# Mutating a minibinder against acetolactate synthase

The starting design is a 73-residue helical minibinder directed at an acetolactate synthase sequence from Bacteroidota, possibly a single domain of the protein.

Target: MKTIKQISIFLENQRGKLSDILTALKDENIEIQAASVADTIDYGILRLITSNQVKASELLSAKGHLVIINEVLAIEVESDTAAFANAIDVLTSGGCTINYLYTFHKAGKLVLIIRPSNLEKAEKVALSNGLNLIRGWE

Starting binder: PSEEKKQEFADALVRFLSKQLGLDPQQEEVAARILHRPVRRFGSLEAFYYRTVANFGVDPEAGQEVLREFERQ

Here is the predicted structure of the unmutated complex.
Amino acid sequence: MKTIKQISIFLENQRGKLSDILTALKDENIEIQAASVADTIDYGILRLITSNQVKASELLSAKGHLVIINEVLAIEVESDTAAFANAIDVLTSGGCTINYLYTFHKAGKLVLIIRPSNLEKAEKVALSNGLNLIRGWE
Amino acid sequence: PSEEKKQEFADALVRFLSKQLGLDPQQEEVAARILHRPVRRFGSLEAFYYRTVANFGVDPEAGQEVLREFERQ
Repeated sequence: MKTIKQISIFLENQRGKLSDILTALKDENIEIQAASVADTIDYGILRLITSNQVKASELLSAKGHLVIINEVLAIEVESDTAAFANAIDVLTSGGCTINYLYTFHKAGKLVLIIRPSNLEKAEKVALSNGLNLIRGWE
Repeated sequence: PSEEKKQEFADALVRFLSKQLGLDPQQEEVAARILHRPVRRFGSLEAFYYRTVANFGVDPEAGQEVLREFERQ
């Protein structure tokens, strides 16, 4: 599958744990390329795309954090609203449900990080409609 | 469902997630702590189940038997 790794860190105590996580990544020279925070009443979820997902996962797990590696789609589009909307329309018209998404800019393009409810279906829909699924960027 | 049944369902779901994600015992304890409270707030075990598997990034079809067993009770 044309997916990338995302790390998801479950936060029991949001503010103190977030700072500790960021310091740990900084100390190991791991860059954060994209981040999203989902906050619930009872816990938070920090989702990260980093320069070294395996090292980040191992490091944070060793520090006692609940760290999950998930597969997500990374769709590169032109950096404008129309391109963003088209990518979403392709997925939803193809019967895909999006659990969450976040974005970042790289080299003048917009990268959409998407976790659909059915990853295999969403990959097929994206590829069938000519969306640019990427596995990395530089 | 009773509060006792909600807690039993949360425990079953934690065990399912632990197996699916390969959690060690310490991680499983964290998962248990973060799921213990929200199971009490949901109006149905089904809603709690789907929200939780989505948050953990686990295929909702993989855990359907866990959900079905508790819904029959």

All structures and outcomes described here come from computation, and none has been measured.

The binder lies across strands and loops of the target. Its first helix and the following loop meet target Ile68 and Leu66, while its second helix runs past target Phe10, Glu12, Asp42 and Tyr43. There, binder Arg33 and Arg41 form salt bridges with Glu12 and Asp42. The third helix and the loop after it reach target Phe10, Tyr43, Ile45, Leu66, Asn70 and Arg115.

Each round mutates the current lead, the best binder so far, and is judged against it.

## Round 1: isoleucine in place of Val30, aspartate in place of Asn55

Binder Val30, in helix 2, rests against target Glu12 and Leu66. Asn55, in helix 3, hydrogen-bonds to target Tyr43 and touches Ile45. The pair of mutations is predicted to be beneficial and becomes the current lead.

Both new residues keep the old partners, so the contacts do not explain the gain. Isoleucine may fill more space, or aspartate may accept a stronger hydrogen bond.

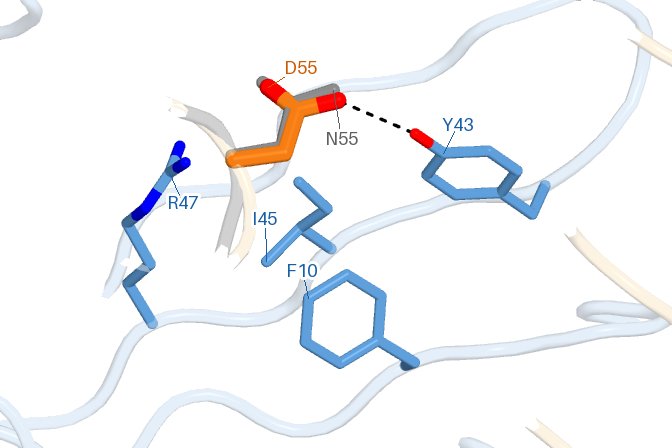
Aspartate in place of Asn55 near target Phe10, Tyr43, Ile45 and Arg47, with the old side chain gray, the new one orange and target residues blue. Each close-up shows one of several predicted models, with close polar atoms joined by dashes; the text follows the consensus of the predictions, so the two can differ.

## Round 2: valine in place of Leu23, glutamate in place of Leu35

Binder Leu23 lies in a loop against target Leu66, while Leu35 in helix 2 only grazes target Tyr43. Predicted affinity falls sharply, and the lead stands.

The model no longer places the binder with confidence. A shorter residue 23 could weaken the hydrophobic contact, or a charge at 35 could disturb the binder's own packing.

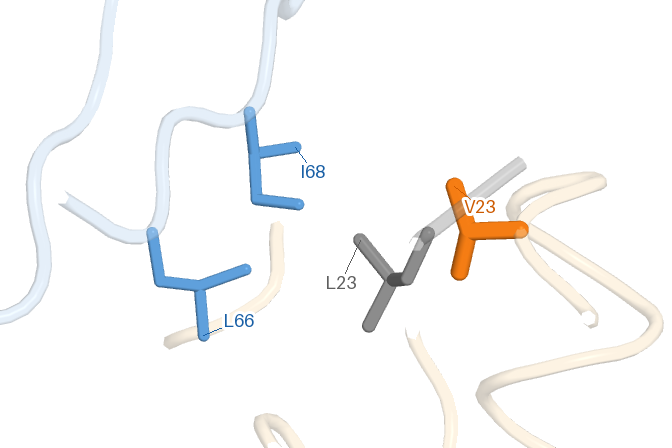
Valine in place of Leu23, with target Leu66 and Ile68.

## Round 3: valine in place of Arg41, leucine in place of Phe56

Binder Arg41, in helix 2, pairs with target Asp42. Phe56, in helix 3, lies against target Phe10 and Leu66, and its backbone bonds to Asn70. Computed binding goes down steeply, so neither mutation is kept.

Val41 makes no lasting target contact. Leu56 keeps Phe10 and the backbone bond but trades Leu66 for Ile68. Losing the salt bridge and losing the ring may both matter.

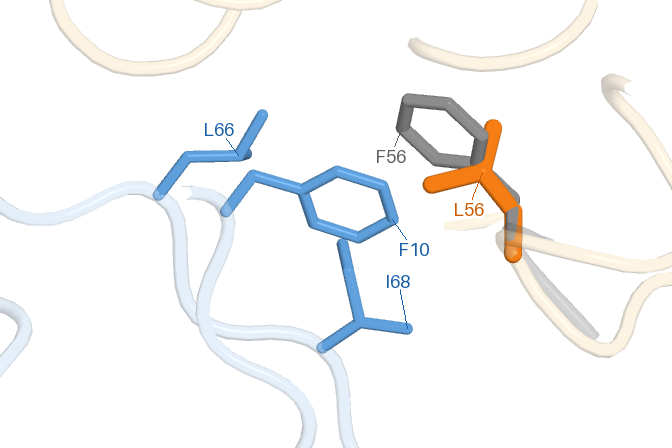
Leucine in place of Phe56, with target Phe10, Leu66 and Ile68.

## Round 4: lysine in place of Arg41, leucine in place of Phe56

The same binder residues change: Arg41, the partner of target Asp42, and Phe56, beside target Phe10 and Leu66. This combination is predicted to be deleterious and is set aside.

Lys41 preserves the salt bridge, Leu56 sits as in round 3, and binder Ile34 loses target Glu12. The loss is smaller than in round 3, which differs only at position 41, suggesting that a partner for Asp42 is valuable. The remaining cost could come from either mutation.

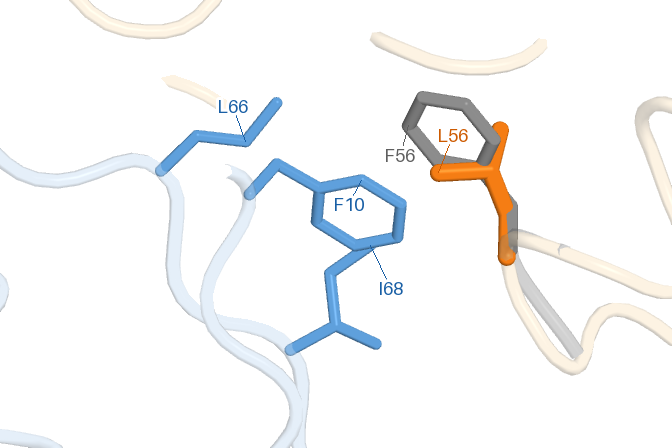
Leucine in place of Phe56, shown beside target Phe10, Leu66 and Ile68.

## Round 5: leucine in place of Ile34, serine in place of Pro38

In helix 2, binder Ile34 contacts target Phe10, Glu12 and Tyr43, and Pro38 contacts target Asp42. Predicted affinity rises, making this variant the current lead.

Leu34 keeps all three partners, while Ser38 only brushes Asp42 and Tyr43. Binder Arg41 now also lies against target Ile41 and Asp42, and binder Asp55 against Tyr43. Removing a proline and a beta-branched residue may let the helix settle better, though their effects cannot be separated.

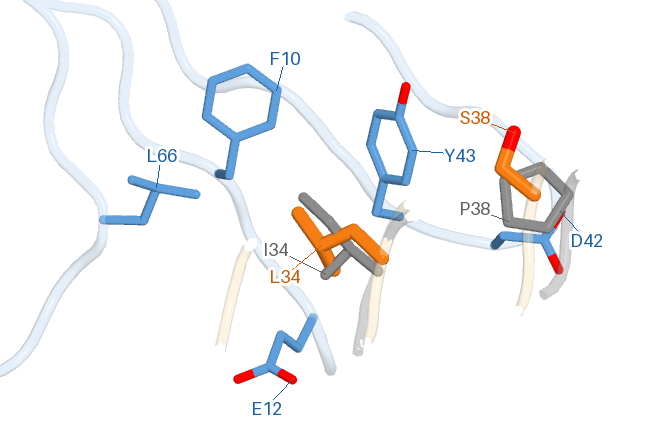
Leucine in place of Ile34 and serine in place of Pro38, with target Phe10, Glu12, Asp42 and Tyr43.

## Round 6: alanine in place of Leu34

Binder Leu34 spans target Phe10, Glu12 and Tyr43. Shortening it is predicted to be damaging, and leucine stays.

Ala34 reaches only Tyr43. This single mutation suggests that the position needs enough hydrophobic bulk to cover Phe10 as well.

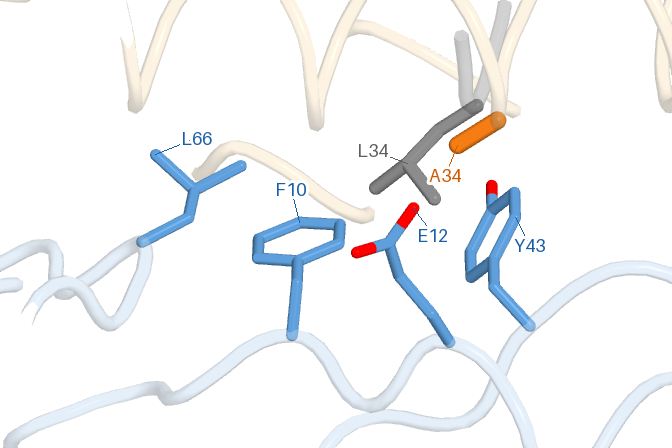
Alanine in place of Leu34, with target Phe10, Glu12 and Tyr43.

## Round 7: histidine in place of Leu21 and of Arg41

Binder Leu21, in helix 1, touches target Ile68. Arg41 lies along target Ile41 and pairs with Asp42. The change is predicted to be neutral, and the lead is retained.

His21 still meets Ile68, while His41 keeps Ile41 and hydrogen-bonds to Asp42. Binder Asp59 gains bonds to target Arg115 and the Leu119 backbone. A hydrogen bond may suffice at Asp42, unless the other changes mask a loss.

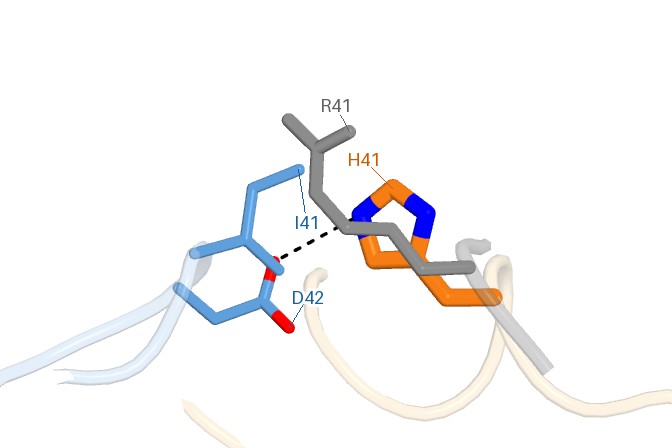
Histidine in place of Arg41, with target Ile41 and Asp42.

## Round 8: phenylalanine in place of Leu34, methionine in place of Phe56

Binder Leu34 and Phe56 share target Phe10. The former also meets Glu12 and Tyr43, and the latter Leu66 and Asn70. Computed binding drops a long way, and both mutations are discarded.

Phe34 adds a contact with Leu66, which Met56 gives up. Binder Gln26, Gln27 and Ile30 gain contacts, but Arg33 loses its salt bridge to target Glu12, and Arg37 and Arg41 lose packing contacts. Redistributing bulk around Phe10 may push helix 2 out of position.

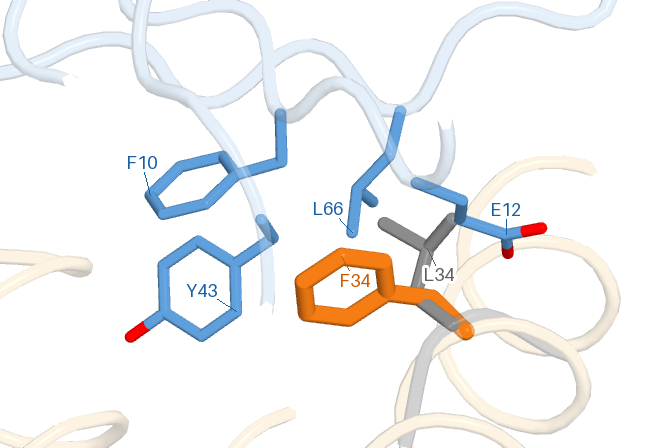
Phenylalanine in place of Leu34 near target Phe10, Glu12, Tyr43 and Leu66, with the old binder laid onto the new pose.

## Round 9: valine in place of Leu21, tryptophan in place of Ala54

Binder Leu21 touches target Ile68, while Ala54 in helix 3 lies just within reach of target Arg47, Asn99 and Tyr100. With these mutations predicted affinity falls, so the lead holds.

Val21 still meets Ile68, and Trp54 merely skims Asn99. Valine may cover its partner less well, or the indole may add bulk without finding a pocket.

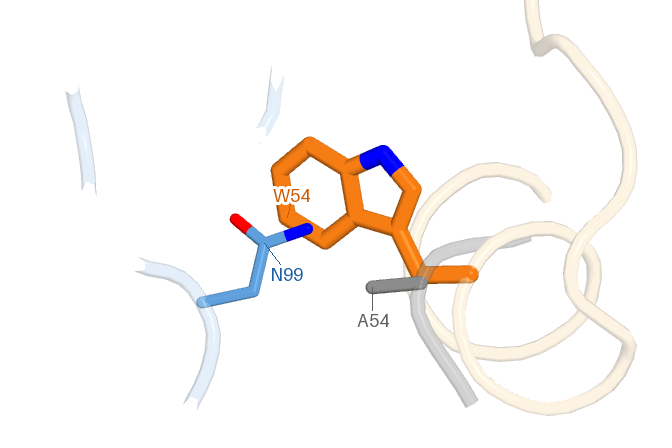
Tryptophan in place of Ala54, with target Asn99.

## Round 10: tryptophan in place of Asp55

Binder Asp55 hydrogen-bonds to target Tyr43 and rests against both it and Ile45. The mutation is predicted to be strongly deleterious and is dropped.

Trp55 touches Tyr43, Ile45 and now Thr40, but the hydrogen bond is gone. The site appears to prefer a compact acceptor, such as asparagine or aspartate, to a large ring.

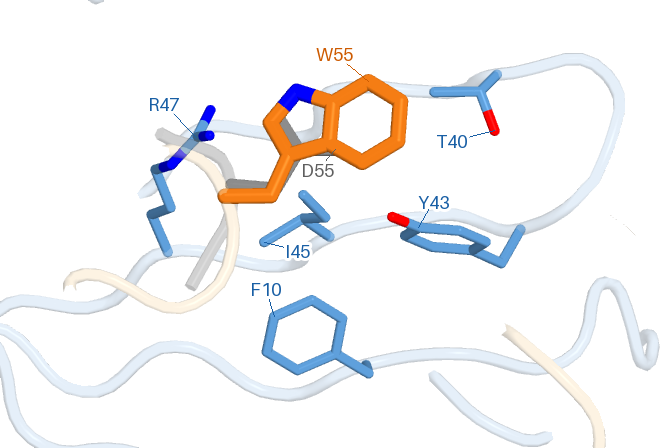
Tryptophan in place of Asp55, with target Thr40, Tyr43 and Ile45.

## Round 11: alanine in place of Glu4

Binder Glu4, early in helix 1, has no persistent target contact. Alanine is predicted to be tolerated, without displacing the lead.

It makes no lasting contact either, which probably explains why so little changes.

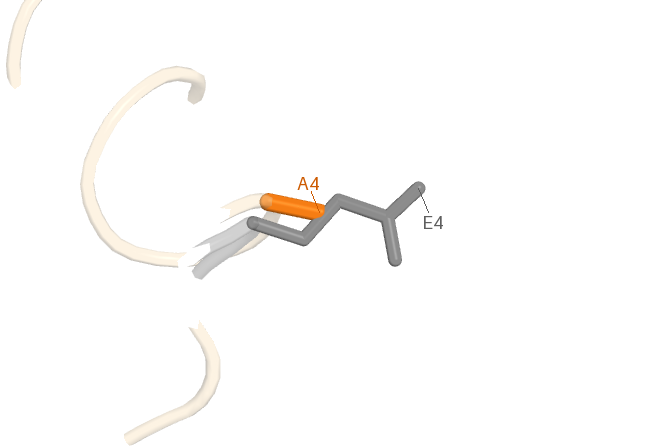
Alanine in place of Glu4, with no target residue close enough to draw.

## Round 12: phenylalanine in place of Leu23, serine in place of Leu34

Binder Leu23 touches target Leu66, and Leu34 covers target Phe10, Glu12 and Tyr43. Computed binding goes down, leaving the lead unchanged.

Phe23 extends to Ile68, but Ser34 retains only Tyr43. The resemblance to alanine in round 6 makes position 34 the likelier cause.

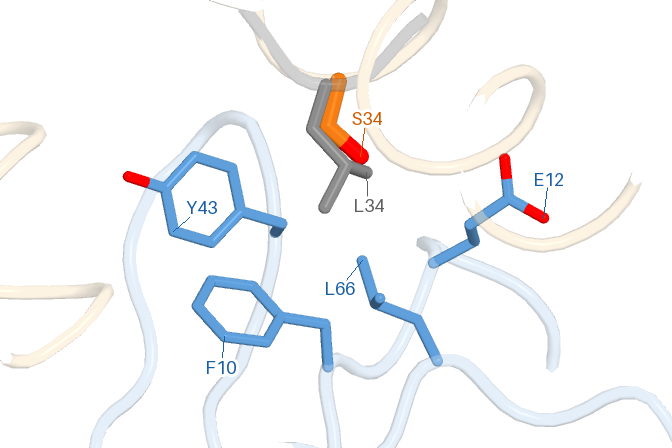
Serine in place of Leu34, with target Phe10, Glu12 and Tyr43.

## Round 13: glutamate in place of Gly57

Binder Gly57, in the loop after helix 3, bonds through its backbone to target Arg115. Predicted affinity is about level, and glycine stays.

Glu57 forms salt bridges with target Arg47 and Arg115, hydrogen-bonds to Tyr100 and touches Ile68 and Asn70. However, binder Phe56 loses its backbone bond to Asn70. That loss, or the cost of stripping water from charged groups, may cancel the gains.

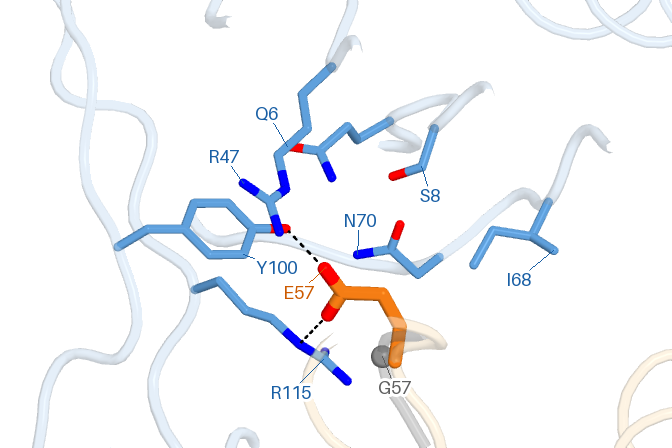
Glutamate in place of Gly57, with target Arg47, Ile68, Asn70, Tyr100 and Arg115.

## Round 14: valine in place of Gln27, tyrosine in place of Ile30

Binder Gln27 and Ile30, both in helix 2, lie against target Leu66, and Ile30 also meets Glu12. The pair is predicted to be severely damaging and is not adopted.

Both replacements keep these partners, though binder Arg41 stops packing against target Asp42. The contacts explain little here. Tyrosine may crowd the site, or valine may weaken the helix.

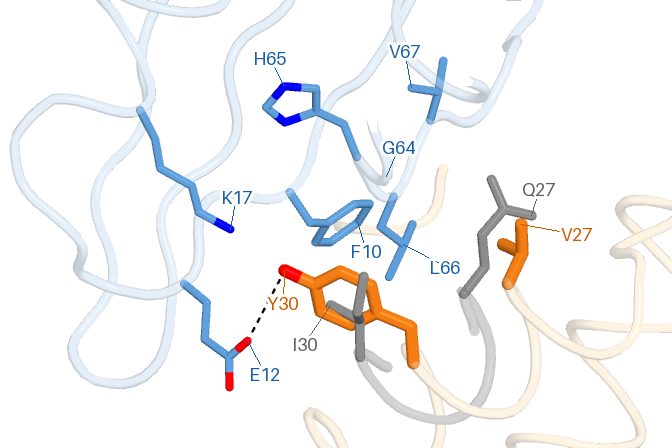
Tyrosine in place of Ile30 and valine in place of Gln27, with target Glu12, His65 and Leu66.

## Round 15: tyrosine in place of Leu34, aspartate in place of Ala54

Binder Leu34 sits on target Phe10, Glu12 and Tyr43, while Ala54 is marginally close to target Arg47, Asn99 and Tyr100. Predicted affinity falls, and the lead remains.

The binder shifts. Tyr34 leaves Glu12 and reaches target Gly44 and Ile45, while Asp54 bonds to target Asn70, Asn99 and Arg115. Binder Asp55 gains a salt bridge with Arg47 but loses Tyr43. Either mutation could drive the shift, and the new bonds apparently do not repay its cost.

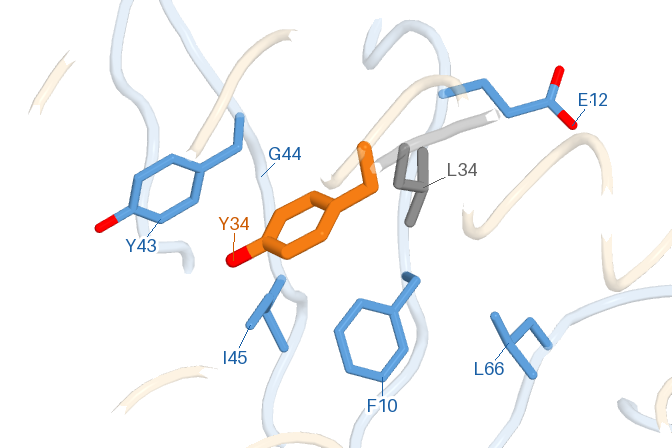
Tyrosine in place of Leu34, with target Phe10, Tyr43, Gly44 and Ile45.

## Round 16: asparagine in place of Arg37

Binder Arg37, in helix 2, rests against target Asp42. The mutation is predicted to be neutral and is not carried forward.

Asn37 hardly reaches Asp42, suggesting that this contact matters little while Arg41 supplies the salt bridge.

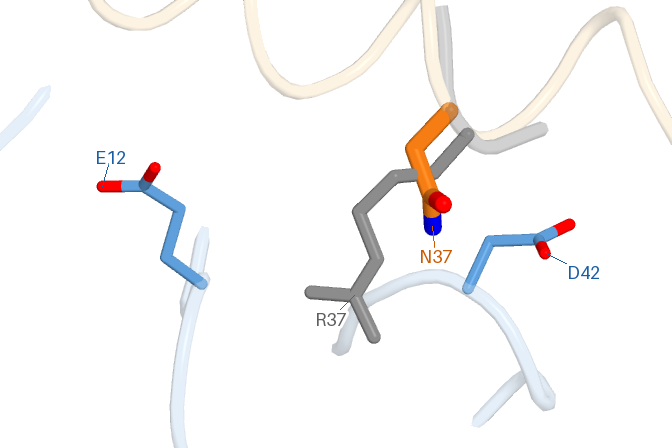
Asparagine in place of Arg37, with target Glu12 and Asp42.

## Round 17: phenylalanine in place of Leu21

Binder Leu21 meets target Ile68 from helix 1. Phenylalanine is predicted to be advantageous, and this variant becomes the current lead.

Phe21 keeps the same partner, perhaps covering it more fully with its broad ring. Elsewhere, binder Asp55 gains a backbone hydrogen bond to target Arg47, and Asp59 a salt bridge with Arg115.

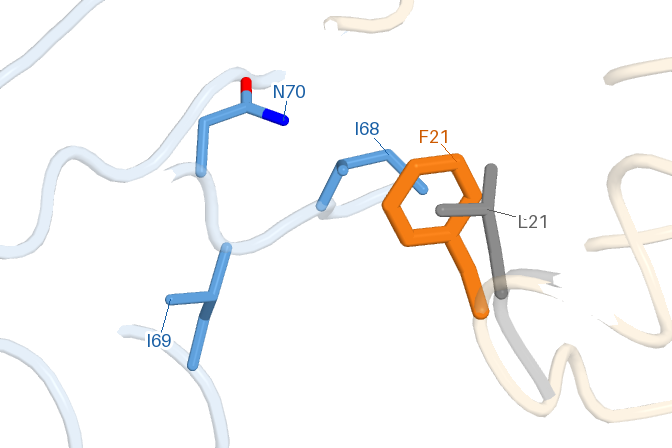
Phenylalanine in place of Leu21, with target Ile68, Ile69 and Asn70.

## The resulting design

The round 17 variant is the best overall: PSEEKKQEFADALVRFLSKQFGLDPQQEEIAARLLHRSVRRFGSLEAFYYRTVADFGVDPEAGQEVLREFERQ

It carries Phe21, Ile30, Leu34, Ser38 and Asp55. Its predicted affinity is far above that of the start, and the interface is modelled with confidence. In this model, binder Phe56 lies against target Phe10 and Ile68, and binder Gln27 hydrogen-bonds to target Ser61 and the His65 backbone.

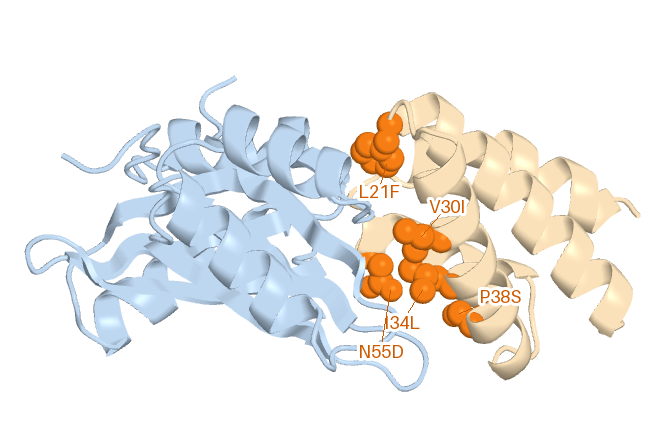
The final complex, with the target pale blue, the binder pale orange and side chains that differ from the start as orange spheres.

## What this target wants from a binder

The predictions favor well-fitted hydrophobic cover for target Phe10, Leu66 and Ile68. On the binder, that means phenylalanine at 21, leucine at 23 and 34, isoleucine at 30 and phenylalanine at 56. Only positions 21 and 34 among these are tested alone.

Around that patch, they favor a compact acceptor at binder position 55 for target Tyr43, and a positive or hydrogen-bonding side chain at 41 for target Asp42. The best design also retains the salt bridge from binder Arg33 to target Glu12 and the backbone bonds from binder residues 56 and 57. Binder positions 4, 37 and 57 tolerate the replacements tried.

The predictions argue against a small residue at 34 and tryptophan at 55. Aromatic rings at 30 or 34 and the loss of Phe56 also look unfavorable, though only paired mutations test them. Extra contacts alone do not raise computed binding, particularly when existing hydrogen bonds or salt bridges are lost.